# Side-chain replacements in a nanobody directed at a DUF2007 protein

The target is a DUF2007 domain-containing protein from Desulforamulus.

Target sequence: MFCPKCKCEYREGFTVCADCKIQLVDELQEEIPQNKEYIQYVYIMSSLNPGEITFIKSILESENITYYIKGENNLYTPLTEPARVMVSKEQAELVKVLLREL

Starting nanobody, numbered sequentially along its chain: EVQLVESGGGLVQAGGSLRLSCAASGSTSPSIMMRWYRQAPGKQRELVASINSYGTTFYVDSVKGRFTISRDNAENTLYLQMNSLKPEDTAVYYCWDIRYDGGYDAYWGQGTQVTVSS

Computed backbone of the complex, before any changes:
């Protein structure tokens, strides 16, 4: 049995953490990310063109944009699925303007 | 409302240098990012260089090592130092500025002509 707050382990027969006064659990959930600022990503655009993706990455990196490319490896497979440019929610509106003027 | 005025364009021989300036006026909001674009006759306008509010710069490959973008925060002025100029650098050069004022607003200058002769 574990305290979900202080992470202390308790032997069988305990139901409440003595220090935190909260219910013990059978197993700890995955740890909350150490960074309390969870980054949400939003979709900006898709591309089937690896050259275009490379160019966009260069622009975003030079302007300190937090991003990732979903499915980038798909551009090199016979499945021809597009890569998707995903950008942090807080920078999404800026990125839309940045990519519109290219 | 932001107004951008470019200056410093002109005619120069290949291998020469020019320094472009862009003076921004008419706003109390700080600039988030400024860019230089250029448009050659019959071509689409293209990005040349950018600088953000942290001083991070980007250059397109065709100008890396020859052009330097900079800004003077106190004077609200953007610069482009252009060295080792080539005839293919001939274009109208435009200043671009983005600011946040309840939404992202982008502004363009009128452009300044740069002509590089052989």

All structures and effects on binding described here are computed, and none has been measured.

## The binder's three CDRs

The first mutant, I98->E, replaces a CDR3 isoleucine that rests against target V97. It is predicted to interact far more weakly than the starting design. It cannot be placed reliably on the target, probably because a charged carboxylate is costly to shield from water beside a valine.

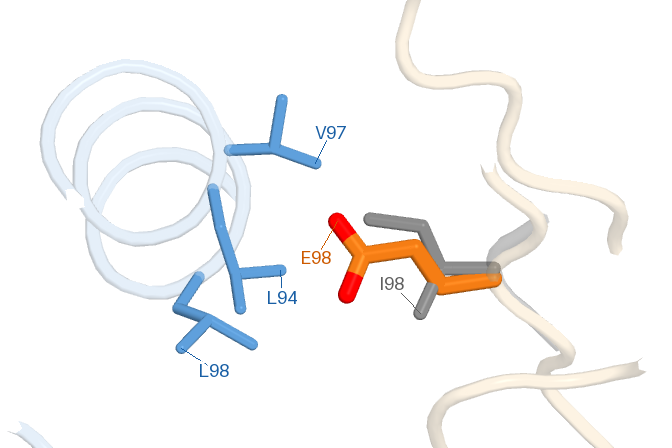
Binder I98->E, overlaid on the earlier pose near target L94, V97 and L98, with the old side chain gray, the new one orange and target residues blue. Throughout, dashed lines are the polar contacts of just the one model drawn; the text counts only contacts that most of the models share.

In CDR2, Y54->N changes a residue that only grazes target N64. The binder is expected to attach with about equal firmness. Asparagine makes the same faint contact, suggesting that the ring contributes little here. The starting design remains the best design so far.

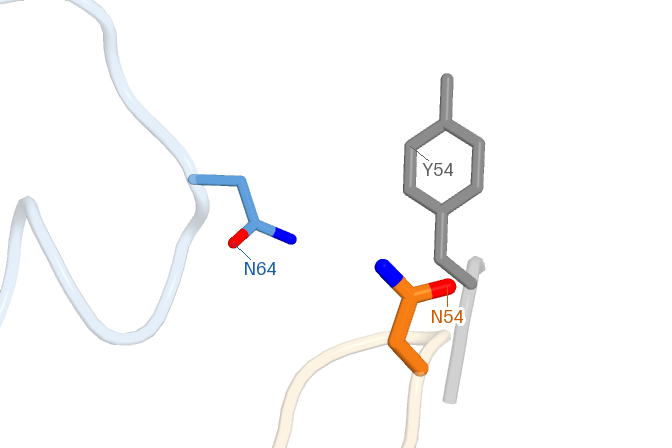
Binder Y54->N beside target N64.

R35->L removes a CDR1 arginine in light contact with target L98, E101 and L102. Of the two designs, the starting one is predicted to be much the better binder. The mutant's position is uncertain. Leucine could suit the target's leucines, so the loss may reflect arginine's reach, charge or hydrogen bonding.

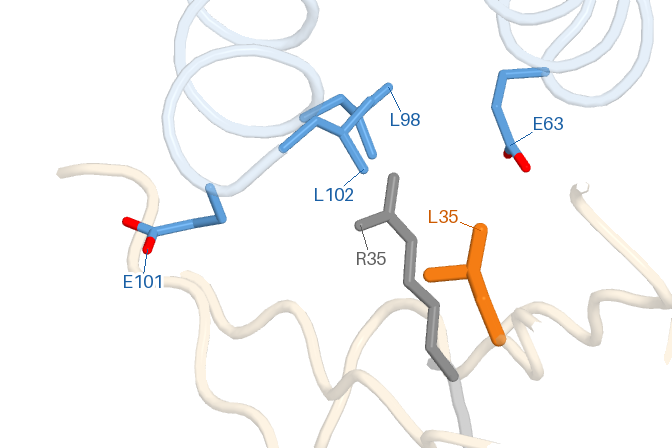
Binder R35->L with target E63, L98, E101 and L102.

N52->Y enlarges a CDR2 residue that brushes target S62 and E63. The modelled hold on the target loosens greatly. No dependable arrangement emerges, perhaps because the ring finds no room against the helix end.

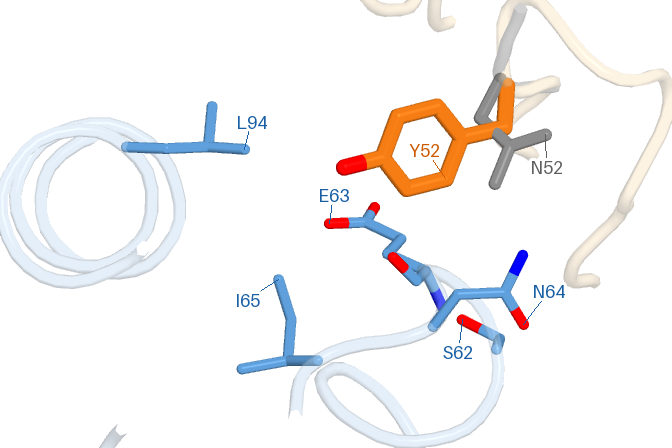
Binder N52->Y, overlaid on the earlier pose near target S62, E63 and N64.

The next mutant combines T56->S, at a CDR2 residue just touching target S62, with I98->D, opposite target V97. The predicted effect is much weaker binding, and the complex is poorly defined. Aspartate is the natural suspect given the glutamate result, but the two replacements are not separated.

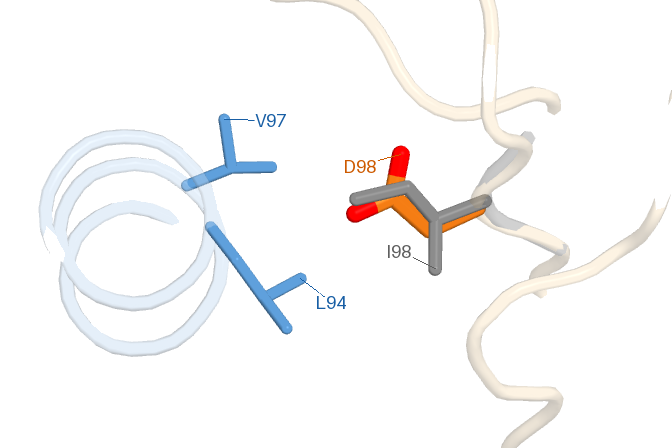
Binder I98->D, overlaid on the earlier pose near target L94 and V97.

## CDR1 and CDR3 on the target's helices

R35->Y is paired with Y104->K. The arginine skims target L98, E101 and L102, while the CDR3 tyrosine lies against target E93 and L94. The computed interaction is far weaker than that of the best design so far, still the starting sequence. No reliable geometry results. Either replacement could be responsible, and any attraction between lysine and target E93 appears insufficient to compensate.

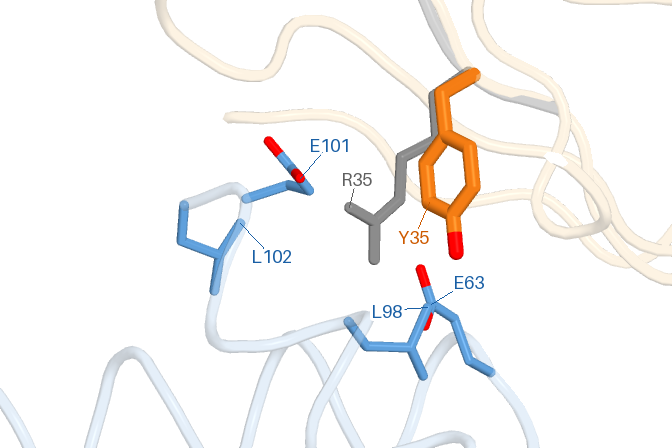
Binder R35->Y, overlaid on the earlier pose near target L98, E101 and L102.

Carrying M33->Y, at a CDR1 residue that leans on target E63, the binder is predicted to attach less firmly. Its placement becomes doubtful. A flexible methionine may follow this surface better than a rigid ring can.

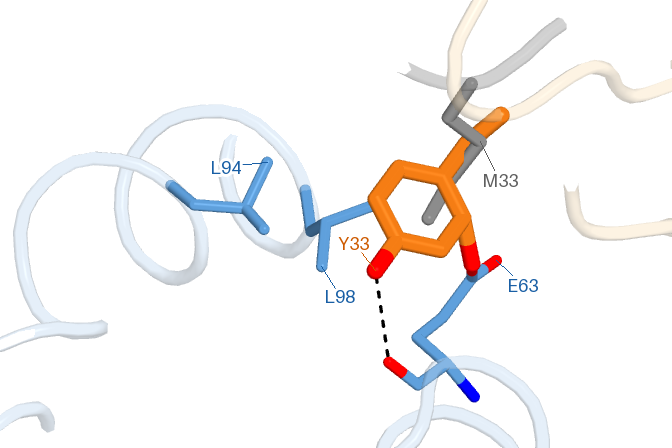
Binder M33->Y with target E63, L94 and L98.

R35->N puts a short amide in place of the arginine near target L98, E101 and L102. The starting design is again the better predicted binder, by a wide margin. The mutant has no well-defined position, which suggests that polarity without arginine's length and charge is not enough.

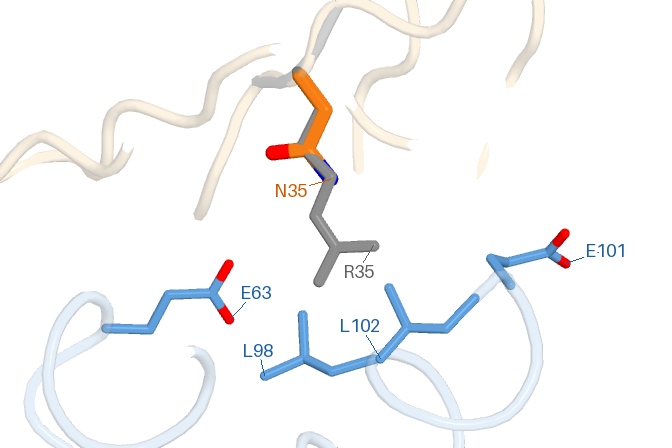
Binder R35->N, overlaid on the earlier pose near target L98, E101 and L102.

Y104->G removes the side chain covering target E93 and L94. The predicted hold loosens sharply, and the model cannot settle on a complex. Lost packing is a plausible cause, as is the flexibility that glycine adds to CDR3.

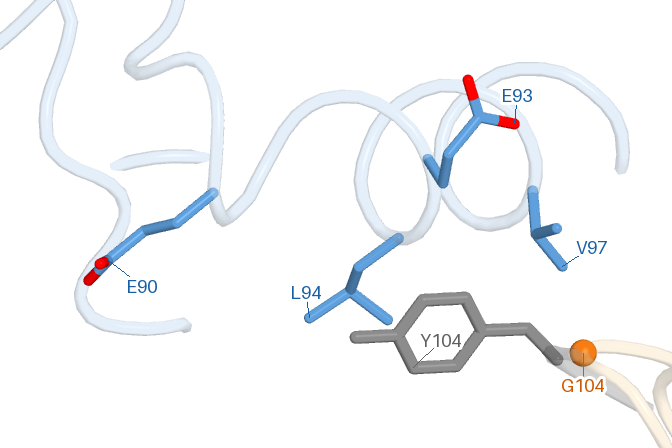
Binder Y104->G, overlaid on the earlier pose near target E93, L94 and V97.

I98->V shortens the residue facing target V97 by one carbon. The expected effect is stronger binding, and this mutant becomes the best design so far. The contact with target V97 persists. Valine keeps isoleucine's nonpolar, beta-branched character, and its smaller size may let the surfaces sit closer.

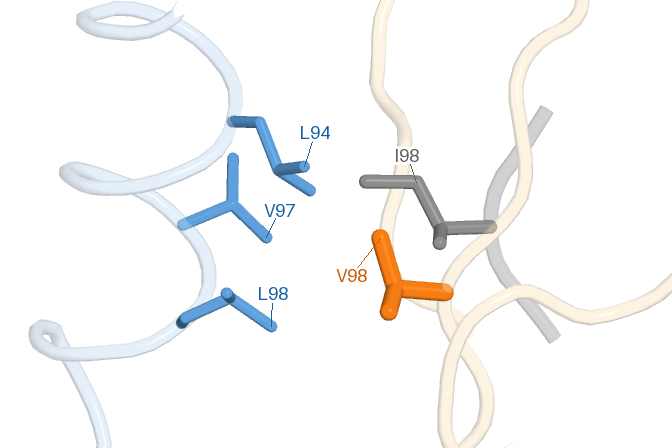
Binder I98->V with target L94, V97 and L98.

## CDR2 and neighbouring sites

F58->I alters a CDR2 residue that, in the V98 design, rests on target F55. The mutant is predicted to form a stronger interaction than the best design so far, and it is carried forward. Isoleucine meets both F55 and I59 of the target, so a compact branched chain seems to fit this hydrophobic patch better than a flat ring.

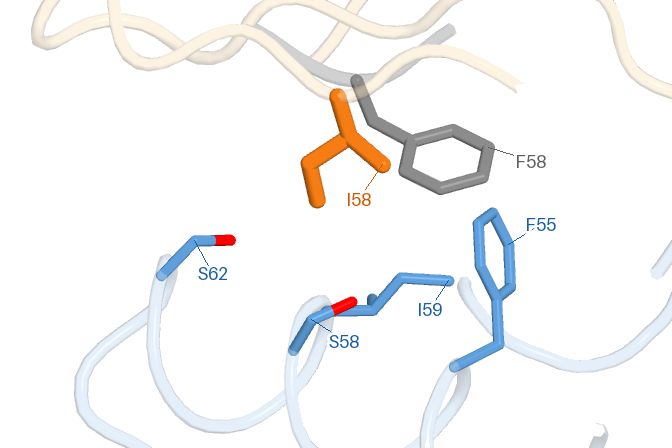
Binder F58->I with target F55, S58, I59 and S62.

T56->Y replaces a threonine that now sits against target S62. The binder is expected to attach about as firmly, and threonine is retained. Tyrosine touches the same serine without gaining another partner, suggesting that its extra bulk points towards solvent.

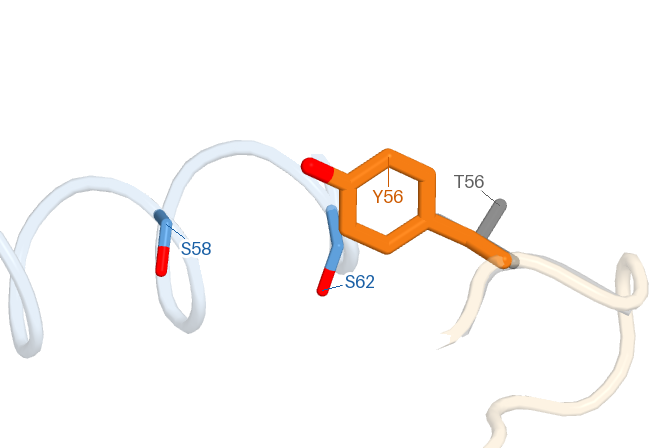
Binder T56->Y with target S58 and S62.

R35->W removes an arginine that at this stage donates a hydrogen bond to the backbone of target L98. The best design so far is predicted to bind far better than this mutant, whose placement is unresolved. Tryptophan has a donor of its own, but its rigid rings probably cannot present it where arginine does.

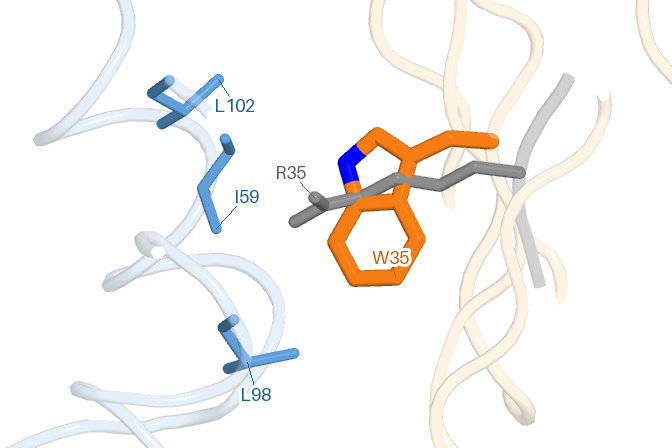
Binder R35->W with target I59, L98 and L102.

N52->S and G102->P are introduced together. The asparagine now forms hydrogen bonds with target E63 and the backbone of target S62, whereas the CDR3 glycine has no lasting target contact. The predicted hold tightens greatly, and both replacements are kept.

Serine preserves the backbone bond and nestles against target S62 and E63. Binder S53 gains hydrogen bonds to target E63 through both backbone and side chain, and binder M33 reaches target I59. The shorter residue may let CDR2 approach more closely. Proline makes no steady contact but could stiffen CDR3, and this mutant alone cannot apportion the gain.

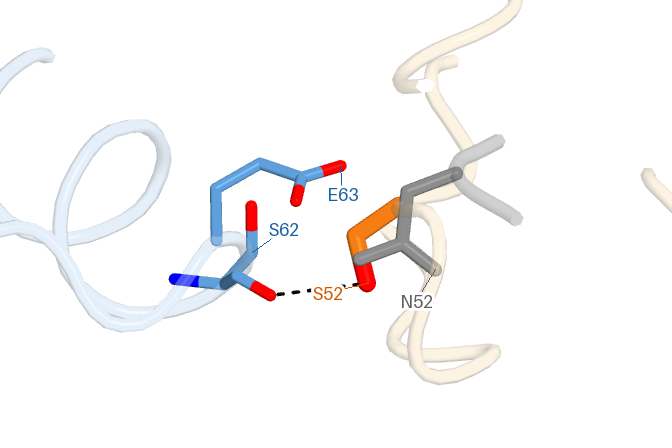
Binder N52->S with target S62 and E63.

S52->H replaces the serine bonded to the backbone of target S62 and nestled against E63. The predicted effect is much weaker binding. The binder adopts a different pose, with histidine against target E61. Like tyrosine, the ring is probably too large for the original site.

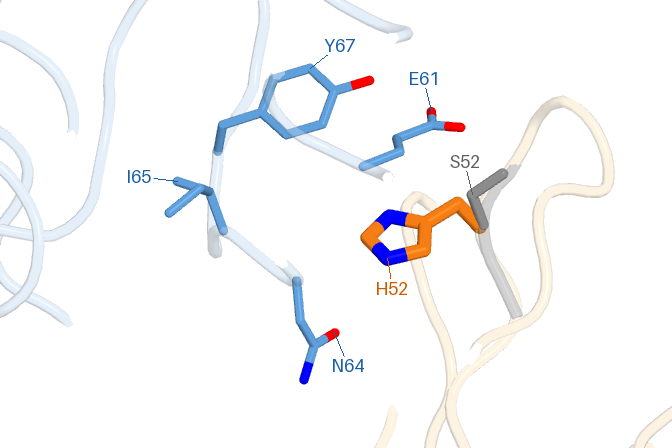
Binder S52->H near target E61, N64, I65 and Y67, with the earlier binder overlaid on the new pose.

## Contacts around target V97 and S62

V98->L enlarges the residue touching target V97. The computed interaction is far weaker than that of the best design so far. Leucine still touches that valine, but binder M33 loses target I59 and binder W96 loses target L98. Branching farther from the backbone may prop the surfaces apart, so hydrophobicity alone seems insufficient.

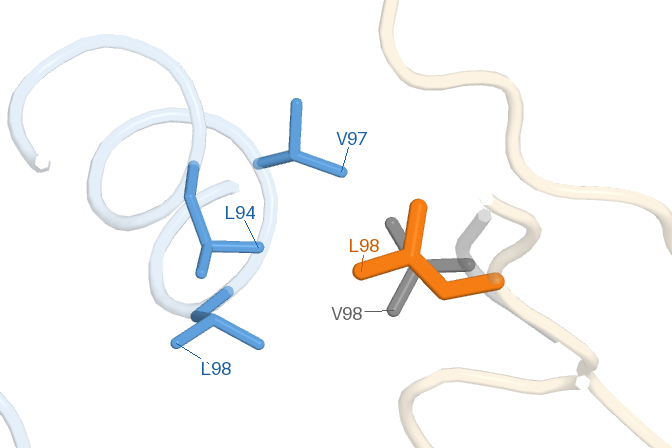
Binder V98->L with target L94, V97 and L98.

R35->K is combined with D105->E. The arginine bonds to the backbone of target L98 and lies against L102, while the CDR3 aspartate only grazes target V97 and R100. The binder is predicted to attach much less firmly, and its position is uncertain. Both charges are conserved, which points to shape or hydrogen-bond geometry, although neither replacement can be blamed individually.

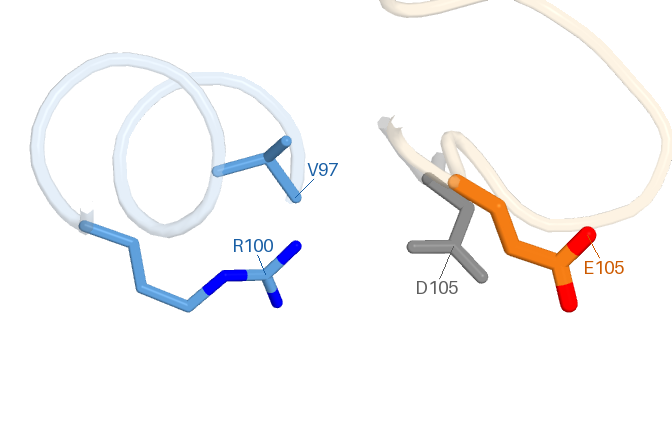
Binder D105->E, overlaid on the earlier pose near target V97 and R100.

S52->N restores asparagine in place of the serine against target S62 and E63, leaving binder P102 intact. The serine design is predicted to be much the better binder. Asparagine bonds to target E63 and the S62 backbone, yet binder S53 loses both bonds to E63 and binder M33 loses target I59. Serine therefore appears to matter through what it allows its neighbours to do. Whether proline adds anything remains open.

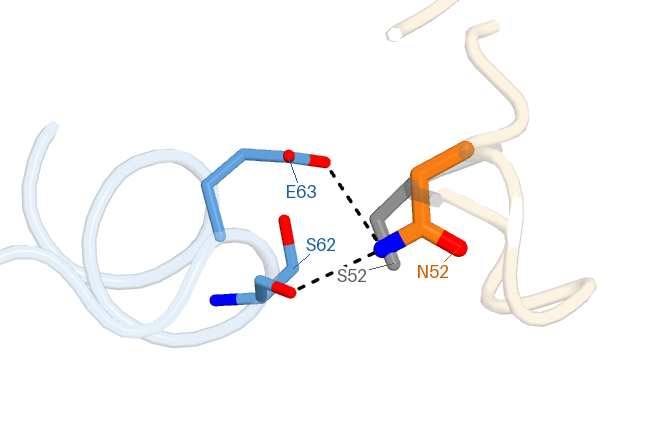
Binder S52->N with target S62 and E63.

## The interface as a whole

The best design overall carries N52->S, F58->I, I98->V and G102->P. It is predicted to bind far better than the starting design, with a confidently modelled interface.

Final sequence: EVQLVESGGGLVQAGGSLRLSCAASGSTSPSIMMRWYRQAPGKQRELVASISSYGTTIYVDSVKGRFTISRDNAENTLYLQMNSLKPEDTAVYYCWDVRYDPGYDAYWGQGTQVTVSS

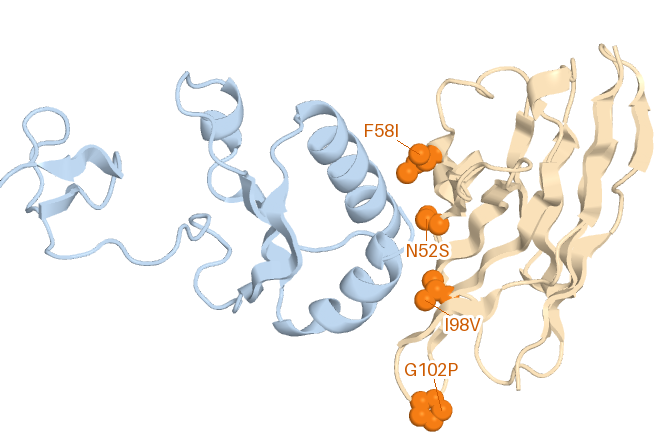
The final complex, with the target pale blue, the binder pale orange and the side chains that differ from the start as orange spheres.

The predictions favor a binder that fits closely against two target helices. On the first, target F55, S58 and I59 suit a branched aliphatic residue at binder position 58, with binder L47 and the flexible M33 adding contacts. Target S62 and E63 favor a small hydrogen-bonding residue at binder position 52, accompanied by S53. Binder positions 54 and 56 appear more tolerant, on the evidence of one single replacement each.

On the C-terminal helix, target V97 favors valine at binder position 98, and target E93 and L94 favor keeping binder Y104. Target L98 receives a backbone hydrogen bond from binder R35 and packing from W96, while the framework residues Y37 and W108 engage target E101. The predictions argue against acids or leucine at binder position 98, rings at 33 and 52, removing the side chain at 104, and exchanging R35, since every mutant lacking that arginine has far weaker modelled binding.